# Side-chain replacements in an antibody Fv against choline-binding protein A

A tryptophan, set on a strand among other aromatic residues, distinguished the site studied on choline-binding protein A from Lachnospiraceae. The starting antibody Fv met it with loops of the heavy chain (HC), while the light chain (LC) reached neighbouring target loops. All structures and binding outcomes described here were predicted by computation, and none was measured.

Target sequence, possibly a single domain of the protein: MFAVVPAFASPEHAKTGNFSWVTTNNSWVAYNEQGGLATGWIKYHDNIYYLNKSGVMKTGWIKEDNNWYYLKEDSGELITNQWVDNYYLDATGKMAKIR

Starting Fv: VH: QVQLQQSGTELVMPGASVKMSCKASGYTFKGGQIHWVKQRPGQGLEWIGSIFPYIGFTSHNEKFKGKATLTVDESSSTAYMQLSSLTSEDSAVYFCSRSYGAGSGMEYWGQGTSVTVSS VL: DIVLTQSPAILSVSPGERVSFSCRASQNIISLLHWYQQRTNESPRLIIKYSTTLESGIPSRFSGSGSGTDFTLSINSVESEDIADYYCQQSYSLPLTFGGGTKLELK

Numbering is sequential along each chain and follows no antibody scheme. Binder residues carry the prefix HC or LC, and residues without a prefix belong to the target. Each candidate was made from the running best and compared with it.

## LC Ser31His

LC Ser31, in CDR-L1, rested against Asp74. Once histidine was introduced, the Fv became a much weaker binder in the prediction. No reliable pose emerged, but the ring may have been too bulky beside this target loop.

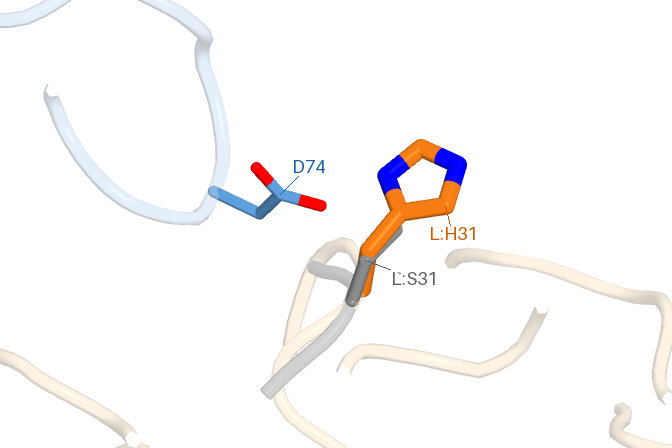
LC Ser31His beside Asp74, with the old side chain in gray, the new one in orange and target residues in blue. The close-ups each come from a single predicted structure, whose polar contacts are dashed; the description keeps to bonds found in a majority of the models.

## HC Gly103Phe + LC Leu94Ser

HC Gly103, in CDR-H3, grazed Trp28, and LC Leu94, in CDR-L3, lay against Thr23. The pair seemed to diminish predicted affinity. The complex could not be modelled with confidence, and the effect of added bulk could not be separated from that of the lost leucine.

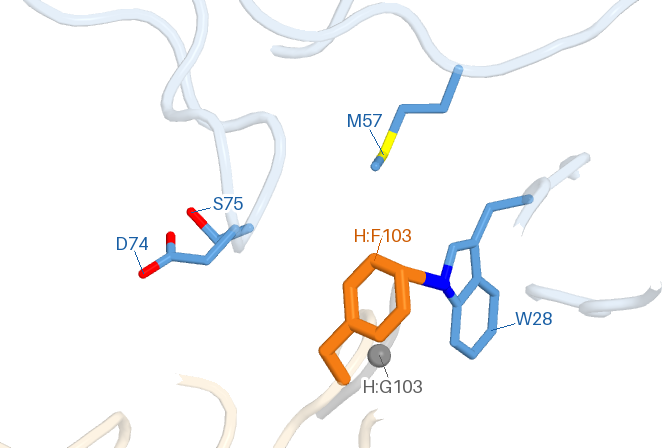
HC Gly103Phe with Trp28, Met57, Asp74 and Ser75.

## HC Ala102Pro

HC Ala102, in CDR-H3, sat against Trp21, Trp28 and Met57. Under the proline replacement, predicted affinity rose sharply, and the candidate became the running best. Proline kept those contacts and added Tyr49. Elsewhere, HC Gln33 met Trp28, and HC Gly32 and HC Pro53 gained backbone hydrogen bonds to Ser20. The nonpolar ring probably filled the aromatic pocket more completely while stiffening the loop.

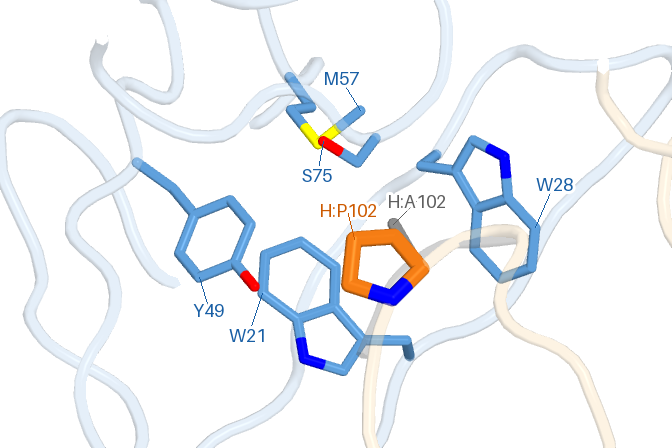
HC Ala102Pro among Trp21, Trp28, Tyr49 and Met57.

## HC Gly31Ile

HC Gly31, in CDR-H1, lay just within reach of Phe19, Ser20 and Tyr44. Carrying isoleucine there, the binder was expected to attach far less firmly. The side chain met Asn18 and Tyr44, but HC Gly32 lost its backbone hydrogen bonds to Phe19 and Tyr44, and HC Lys30 left Asn18. In these surroundings, the branched residue apparently displaced the loop.

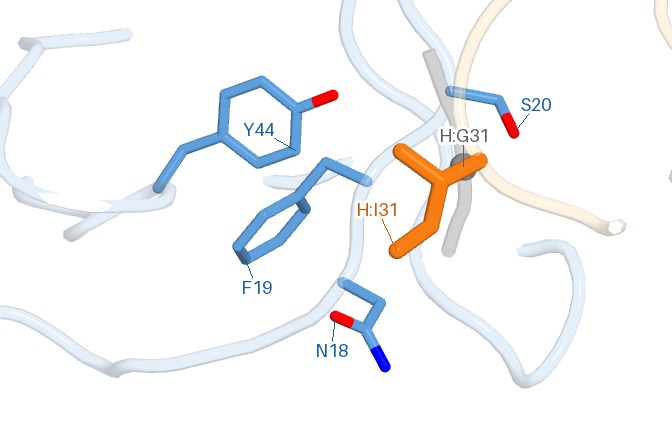
HC Gly31Ile with Asn18, Phe19, Ser20 and Tyr44.

## HC Tyr27Phe + HC Gly32Glu

In the same loop, HC Tyr27 brushed His45, and HC Gly32 made backbone hydrogen bonds to Phe19, Ser20 and Tyr44. With this pair, computed binding fell steeply. No dependable pose was found. Glutamate may have been hard to accommodate where the backbone approached so closely, although the lost tyrosine hydroxyl could also have mattered.

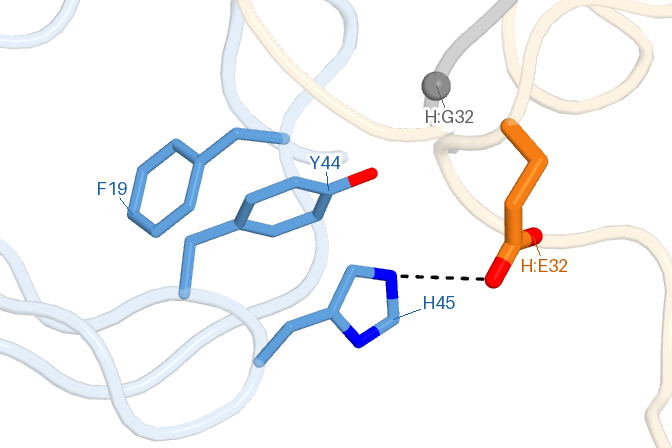
HC Gly32Glu with Phe19, Tyr44 and His45.

## HC Gly101Phe

HC Gly101, in CDR-H3, had only marginal contact with Trp21 and Tyr44. In predicted binding, the phenylalanine candidate roughly tied with the running best, which was retained. The ring lay against Tyr44 and His45, but the pose shifted and HC Gly32 lost its bonds to Phe19 and Ser20. Gains and losses may have cancelled.

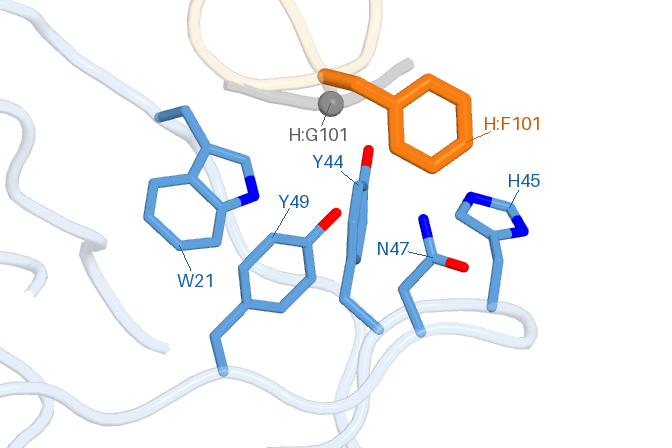
HC Gly101Phe with Trp21, Tyr44 and His45.

## HC Phe52Tyr + HC Tyr100Leu

HC Phe52, in CDR-H2, contacted Trp21 and Val22. HC Tyr100, in CDR-H3, leaned on His45 and made a backbone hydrogen bond to Tyr44. Once both were replaced, the Fv became a tighter binder in the model, and the pair was carried forward. HC Tyr52 kept the same partners, while HC Leu100 kept the backbone bond and gave up His45. These contacts did not explain the gain, and neither replacement could be credited alone.

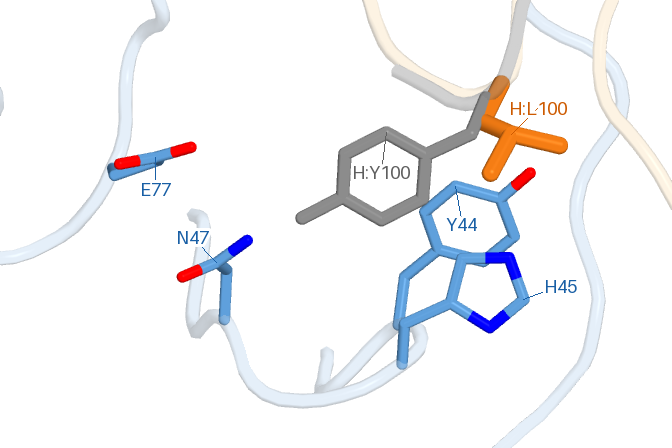
HC Tyr100Leu with Tyr44, His45 and Asn47.

## HC Pro102Asp + LC Tyr92Phe

HC Pro102 occupied the pocket of Trp21, Trp28, Tyr49 and Met57, and LC Tyr92, in CDR-L3, touched Asn26. These replacements appeared to reduce predicted affinity severely. No trustworthy pose remained. Burying a carboxylate among nonpolar side chains was the likelier cause, though the LC replacement was not tested separately.

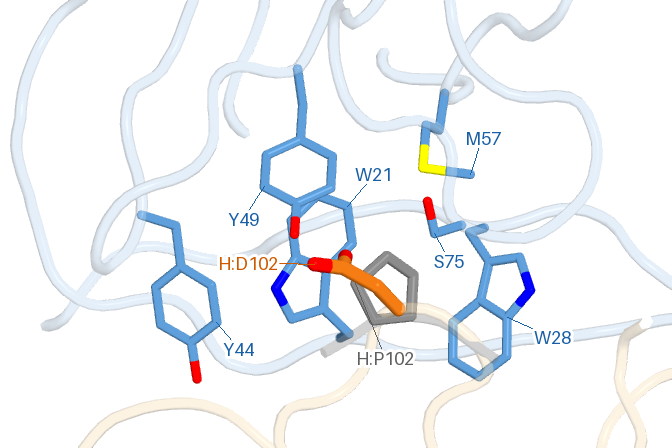
HC Pro102Asp, laid onto the earlier design's pose, with Trp21, Trp28, Tyr49 and Met57.

## HC Tyr54Ile

HC Tyr54, in CDR-H2, spanned Asn18, Phe19, Ser20, Asn32 and Glu33. Under isoleucine, computed affinity went down. The new residue kept those partners and made a backbone hydrogen bond to Ser20, and HC Lys30 formed a salt bridge with Glu33. However, HC Gly32 and HC Pro53 lost their bonds to Ser20, and HC Gln33 left Trp28. Removing the ring alone may have unsettled the adjoining loops.

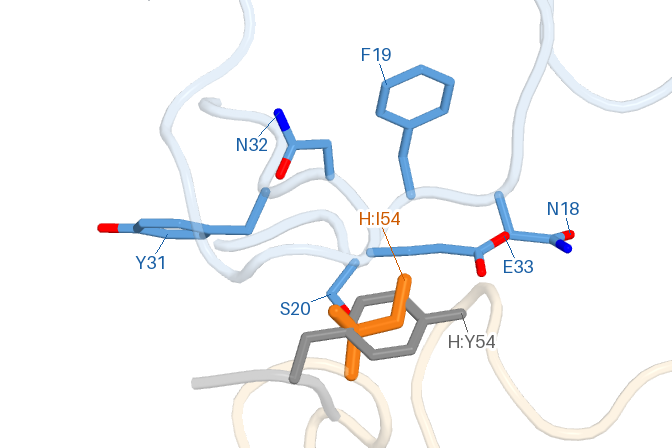
HC Tyr54Ile with Asn18, Phe19, Ser20, Asn32 and Glu33.

## LC Ser31Tyr

LC Ser31 still lay against Asp74. Carrying tyrosine instead, the binder was predicted to hold the target much less firmly. As with histidine, the pose was unresolved, which suggested too little room for a ring.

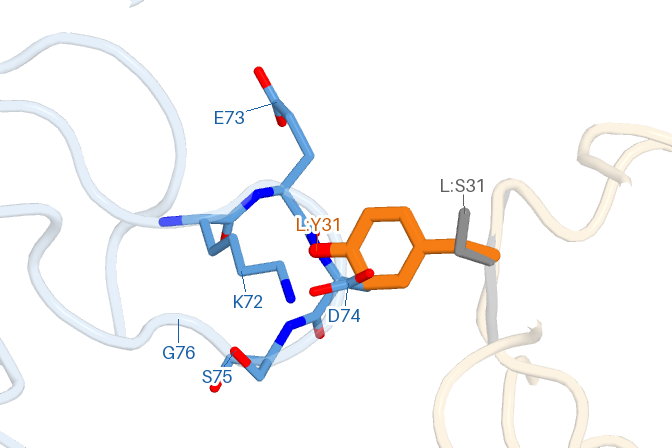
LC Ser31Tyr, laid onto the earlier design's pose, beside Glu73, Asp74 and Ser75.

## HC Gly101Phe with HC Tyr52 and HC Leu100 present

HC Gly101 still skimmed Trp21 and Tyr44, but its neighbour was now leucine. With phenylalanine introduced, predicted binding went up, and this candidate became the running best. The ring again met Tyr44 and His45, this time without shifting the pose. The departure of HC Tyr100 from His45 had plausibly freed that surface.

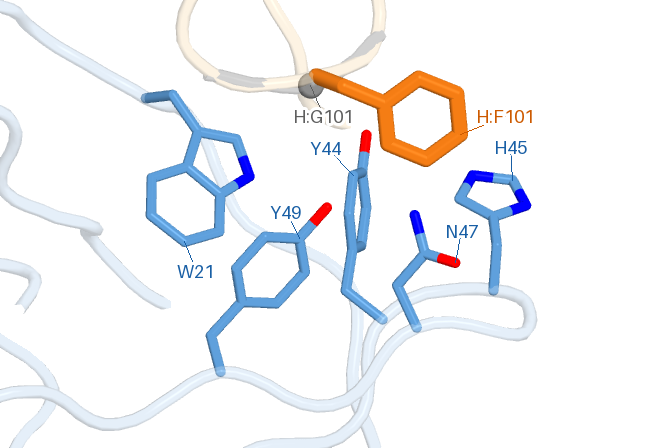
HC Gly101Phe with Trp21, Tyr44, His45 and Asn47.

## HC Gly31Ile with HC Phe101 present

HC Gly31 remained in faint contact with Phe19, Ser20 and Tyr44. When isoleucine was compared with it, the predicted advantage lay with the running best. HC Ile31 settled only against Asn18. Although HC Tyr27 gained a hydrogen bond to His45, HC Gly32 lost its bond to Phe19 and HC Gln33 left Trp28. The side chain again seemed to lack room.

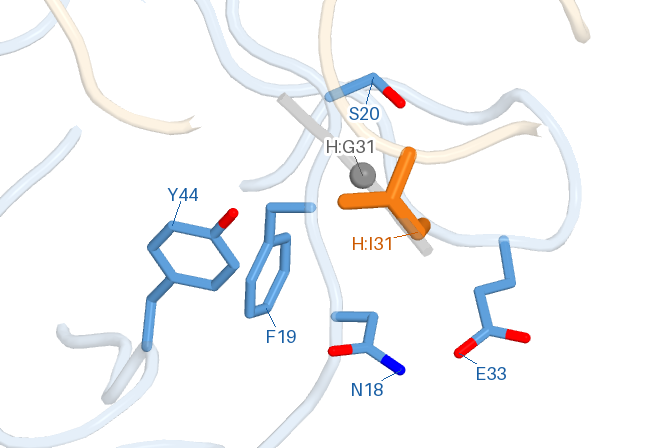
HC Gly31Ile with Asn18, Phe19, Ser20 and Glu33.

## HC Tyr54Ile with HC Phe101 present

HC Tyr54 still covered Asn18, Phe19, Ser20, Asn32 and Glu33. Once isoleucine took its place, the Fv was modelled as a weaker binder. The smaller residue no longer reached Asn18, and the same bonds to Ser20 and contact with Trp28 disappeared as before. The vacated space may have left the loops poorly supported.

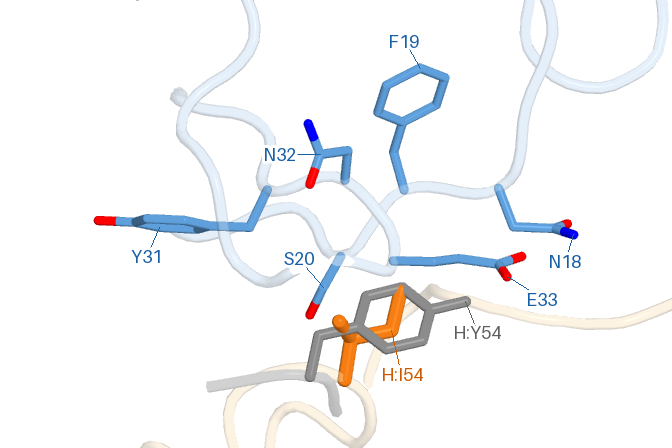
HC Tyr54Ile with Asn18, Phe19, Ser20, Asn32 and Glu33.

## HC Gly31Ile + HC Tyr54Ile

HC Gly31 and HC Tyr54 both bordered Phe19 and Ser20, the glycine only lightly. Replacing them together seemed to enhance predicted affinity, and both isoleucines were kept. HC Ile31 covered Asn18, Phe19 and Ser20, while HC Ile54 lay against Ser20, Tyr31 and Glu33. HC Tyr27 gained hydrogen bonds to Asn18 and His45, although HC Gly32 lost its bond to Phe19 and HC Tyr52 left Trp21.

Each replacement alone had lowered predicted binding in this same background, so the benefit depended on the pair. Most likely, removing the tyrosine opened a space that HC Ile31 then filled.

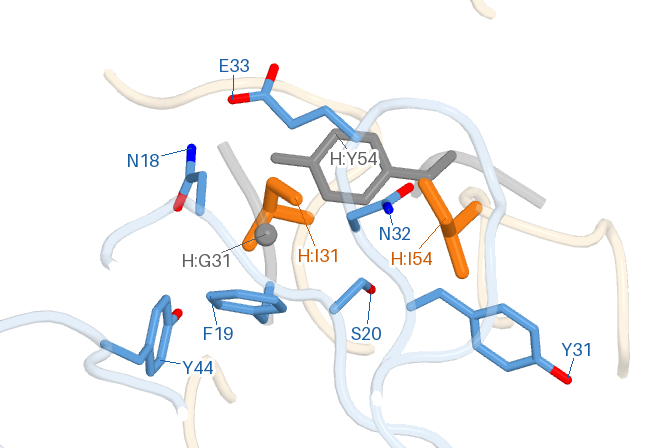
HC Gly31Ile + HC Tyr54Ile with Asn18, Phe19, Ser20, Tyr31 and Glu33.

## HC Ile31Glu + HC Leu100Glu

HC Ile31 lay across Asn18, Phe19 and Ser20, and HC Leu100 held Tyr44 through a backbone hydrogen bond. Under the glutamates, expected affinity dropped markedly. Both hydrogen-bonded to His45 and HC Gly32 regained Phe19, but HC Tyr27 lost Asn18 and His45, and position 31 left Phe19 and Ser20. The new polar bonds probably could not repay the lost packing and the cost of bringing like charges together.

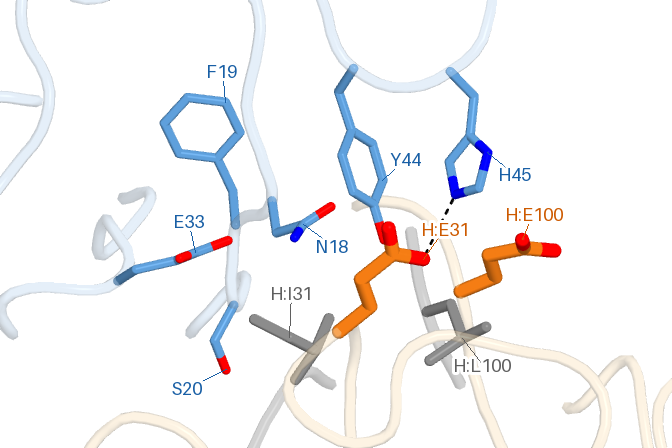
HC Ile31Glu + HC Leu100Glu with Asn18, Phe19, Ser20, Tyr44 and His45.

## LC Tyr92Gln

LC Tyr92 by now had no persistent contact with the target. Carrying glutamine, the binder was predicted to attach about as firmly, and the running best was unchanged. The new side chain only grazed Asn25, consistent with a peripheral position.

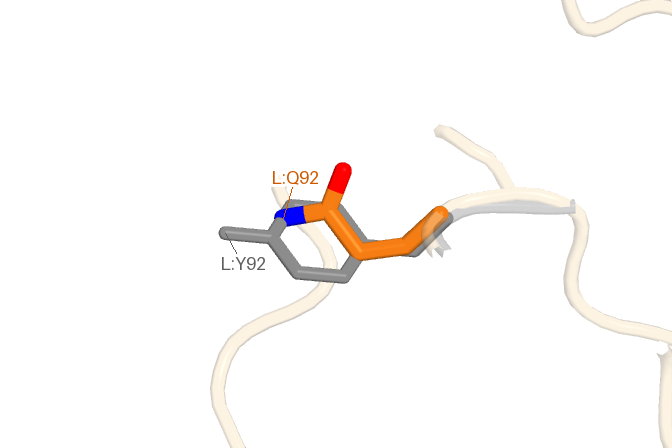
LC Tyr92Gln, with no target residue close enough to be drawn.

## HC Gly103Phe

HC Gly103 lay at the edge of Trp28. With phenylalanine there, computed binding went down. The ring reached Asn26, Trp28 and Met57, so the contacts offered no clear explanation. The loop may have needed the flexibility of glycine, which would also fit the earlier candidate containing this replacement.

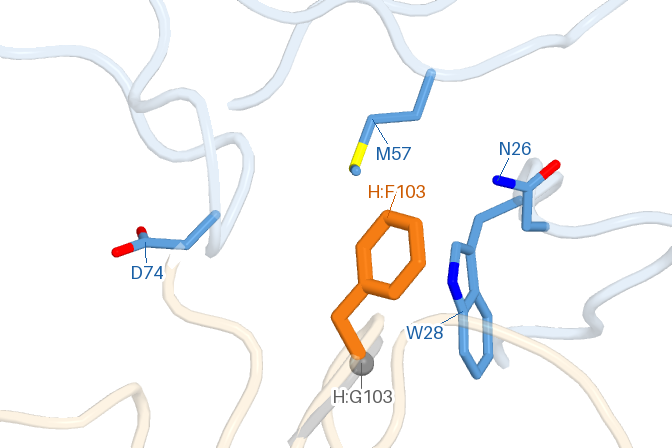
HC Gly103Phe with Asn26, Trp28, Met57 and Asp74.

## The final design

The best design overall carried HC Gly31Ile + HC Phe52Tyr + HC Tyr54Ile + HC Tyr100Leu + HC Gly101Phe + HC Ala102Pro, with the LC unchanged. It was predicted to bind far better than the starting Fv, and its interface was modelled with confidence.

Final Fv: VH: QVQLQQSGTELVMPGASVKMSCKASGYTFKIGQIHWVKQRPGQGLEWIGSIYPIIGFTSHNEKFKGKATLTVDESSSTAYMQLSSLTSEDSAVYFCSRSLFPGSGMEYWGQGTSVTVSS VL: DIVLTQSPAILSVSPGERVSFSCRASQNIISLLHWYQQRTNESPRLIIKYSTTLESGIPSRFSGSGSGTDFTLSINSVESEDIADYYCQQSYSLPLTFGGGTKLELK

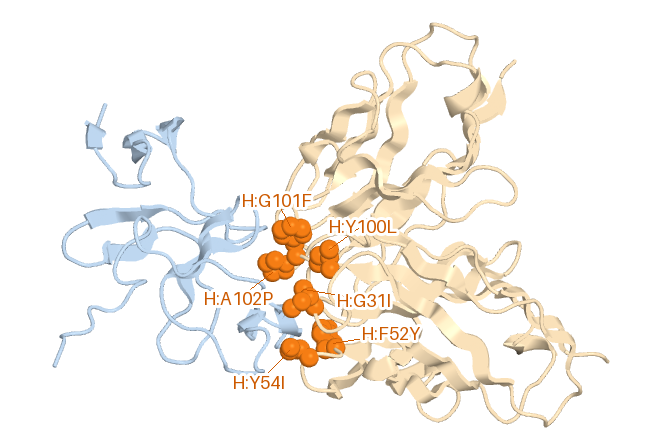
The whole final complex, with the target in pale blue, the binder in pale orange and side chains that differ from the start as orange spheres.

## What the target wants from a binder

The predictions favored a compact, nonpolar residue in the pocket of Trp21, Trp28, Tyr49 and Met57, where HC Pro102 gave the largest gain. Beside it, they favored an aromatic ring at HC 101 against Tyr44 and His45, in a background containing HC Leu100 and HC Tyr52. Along Asn18, Phe19 and Ser20 and toward Tyr31, they favored branched hydrophobic residues at HC 31 and HC 54, but only together. HC Tyr27 and the backbones of HC Lys30, HC Gly32 and HC Leu100 supplied hydrogen bonds around this core.

The predictions disfavored rings at LC 31, where serine suited Asp74, and phenylalanine in place of HC Gly103. Every candidate that introduced an acidic residue, at HC 31, 32, 100 or 102, fared much worse, although none isolated a single such replacement. LC 92 tolerated glutamine. Overall, predicted binding benefited from nonpolar side chains sized to fit both the target and their own neighbours, and added contacts alone did not ensure a gain.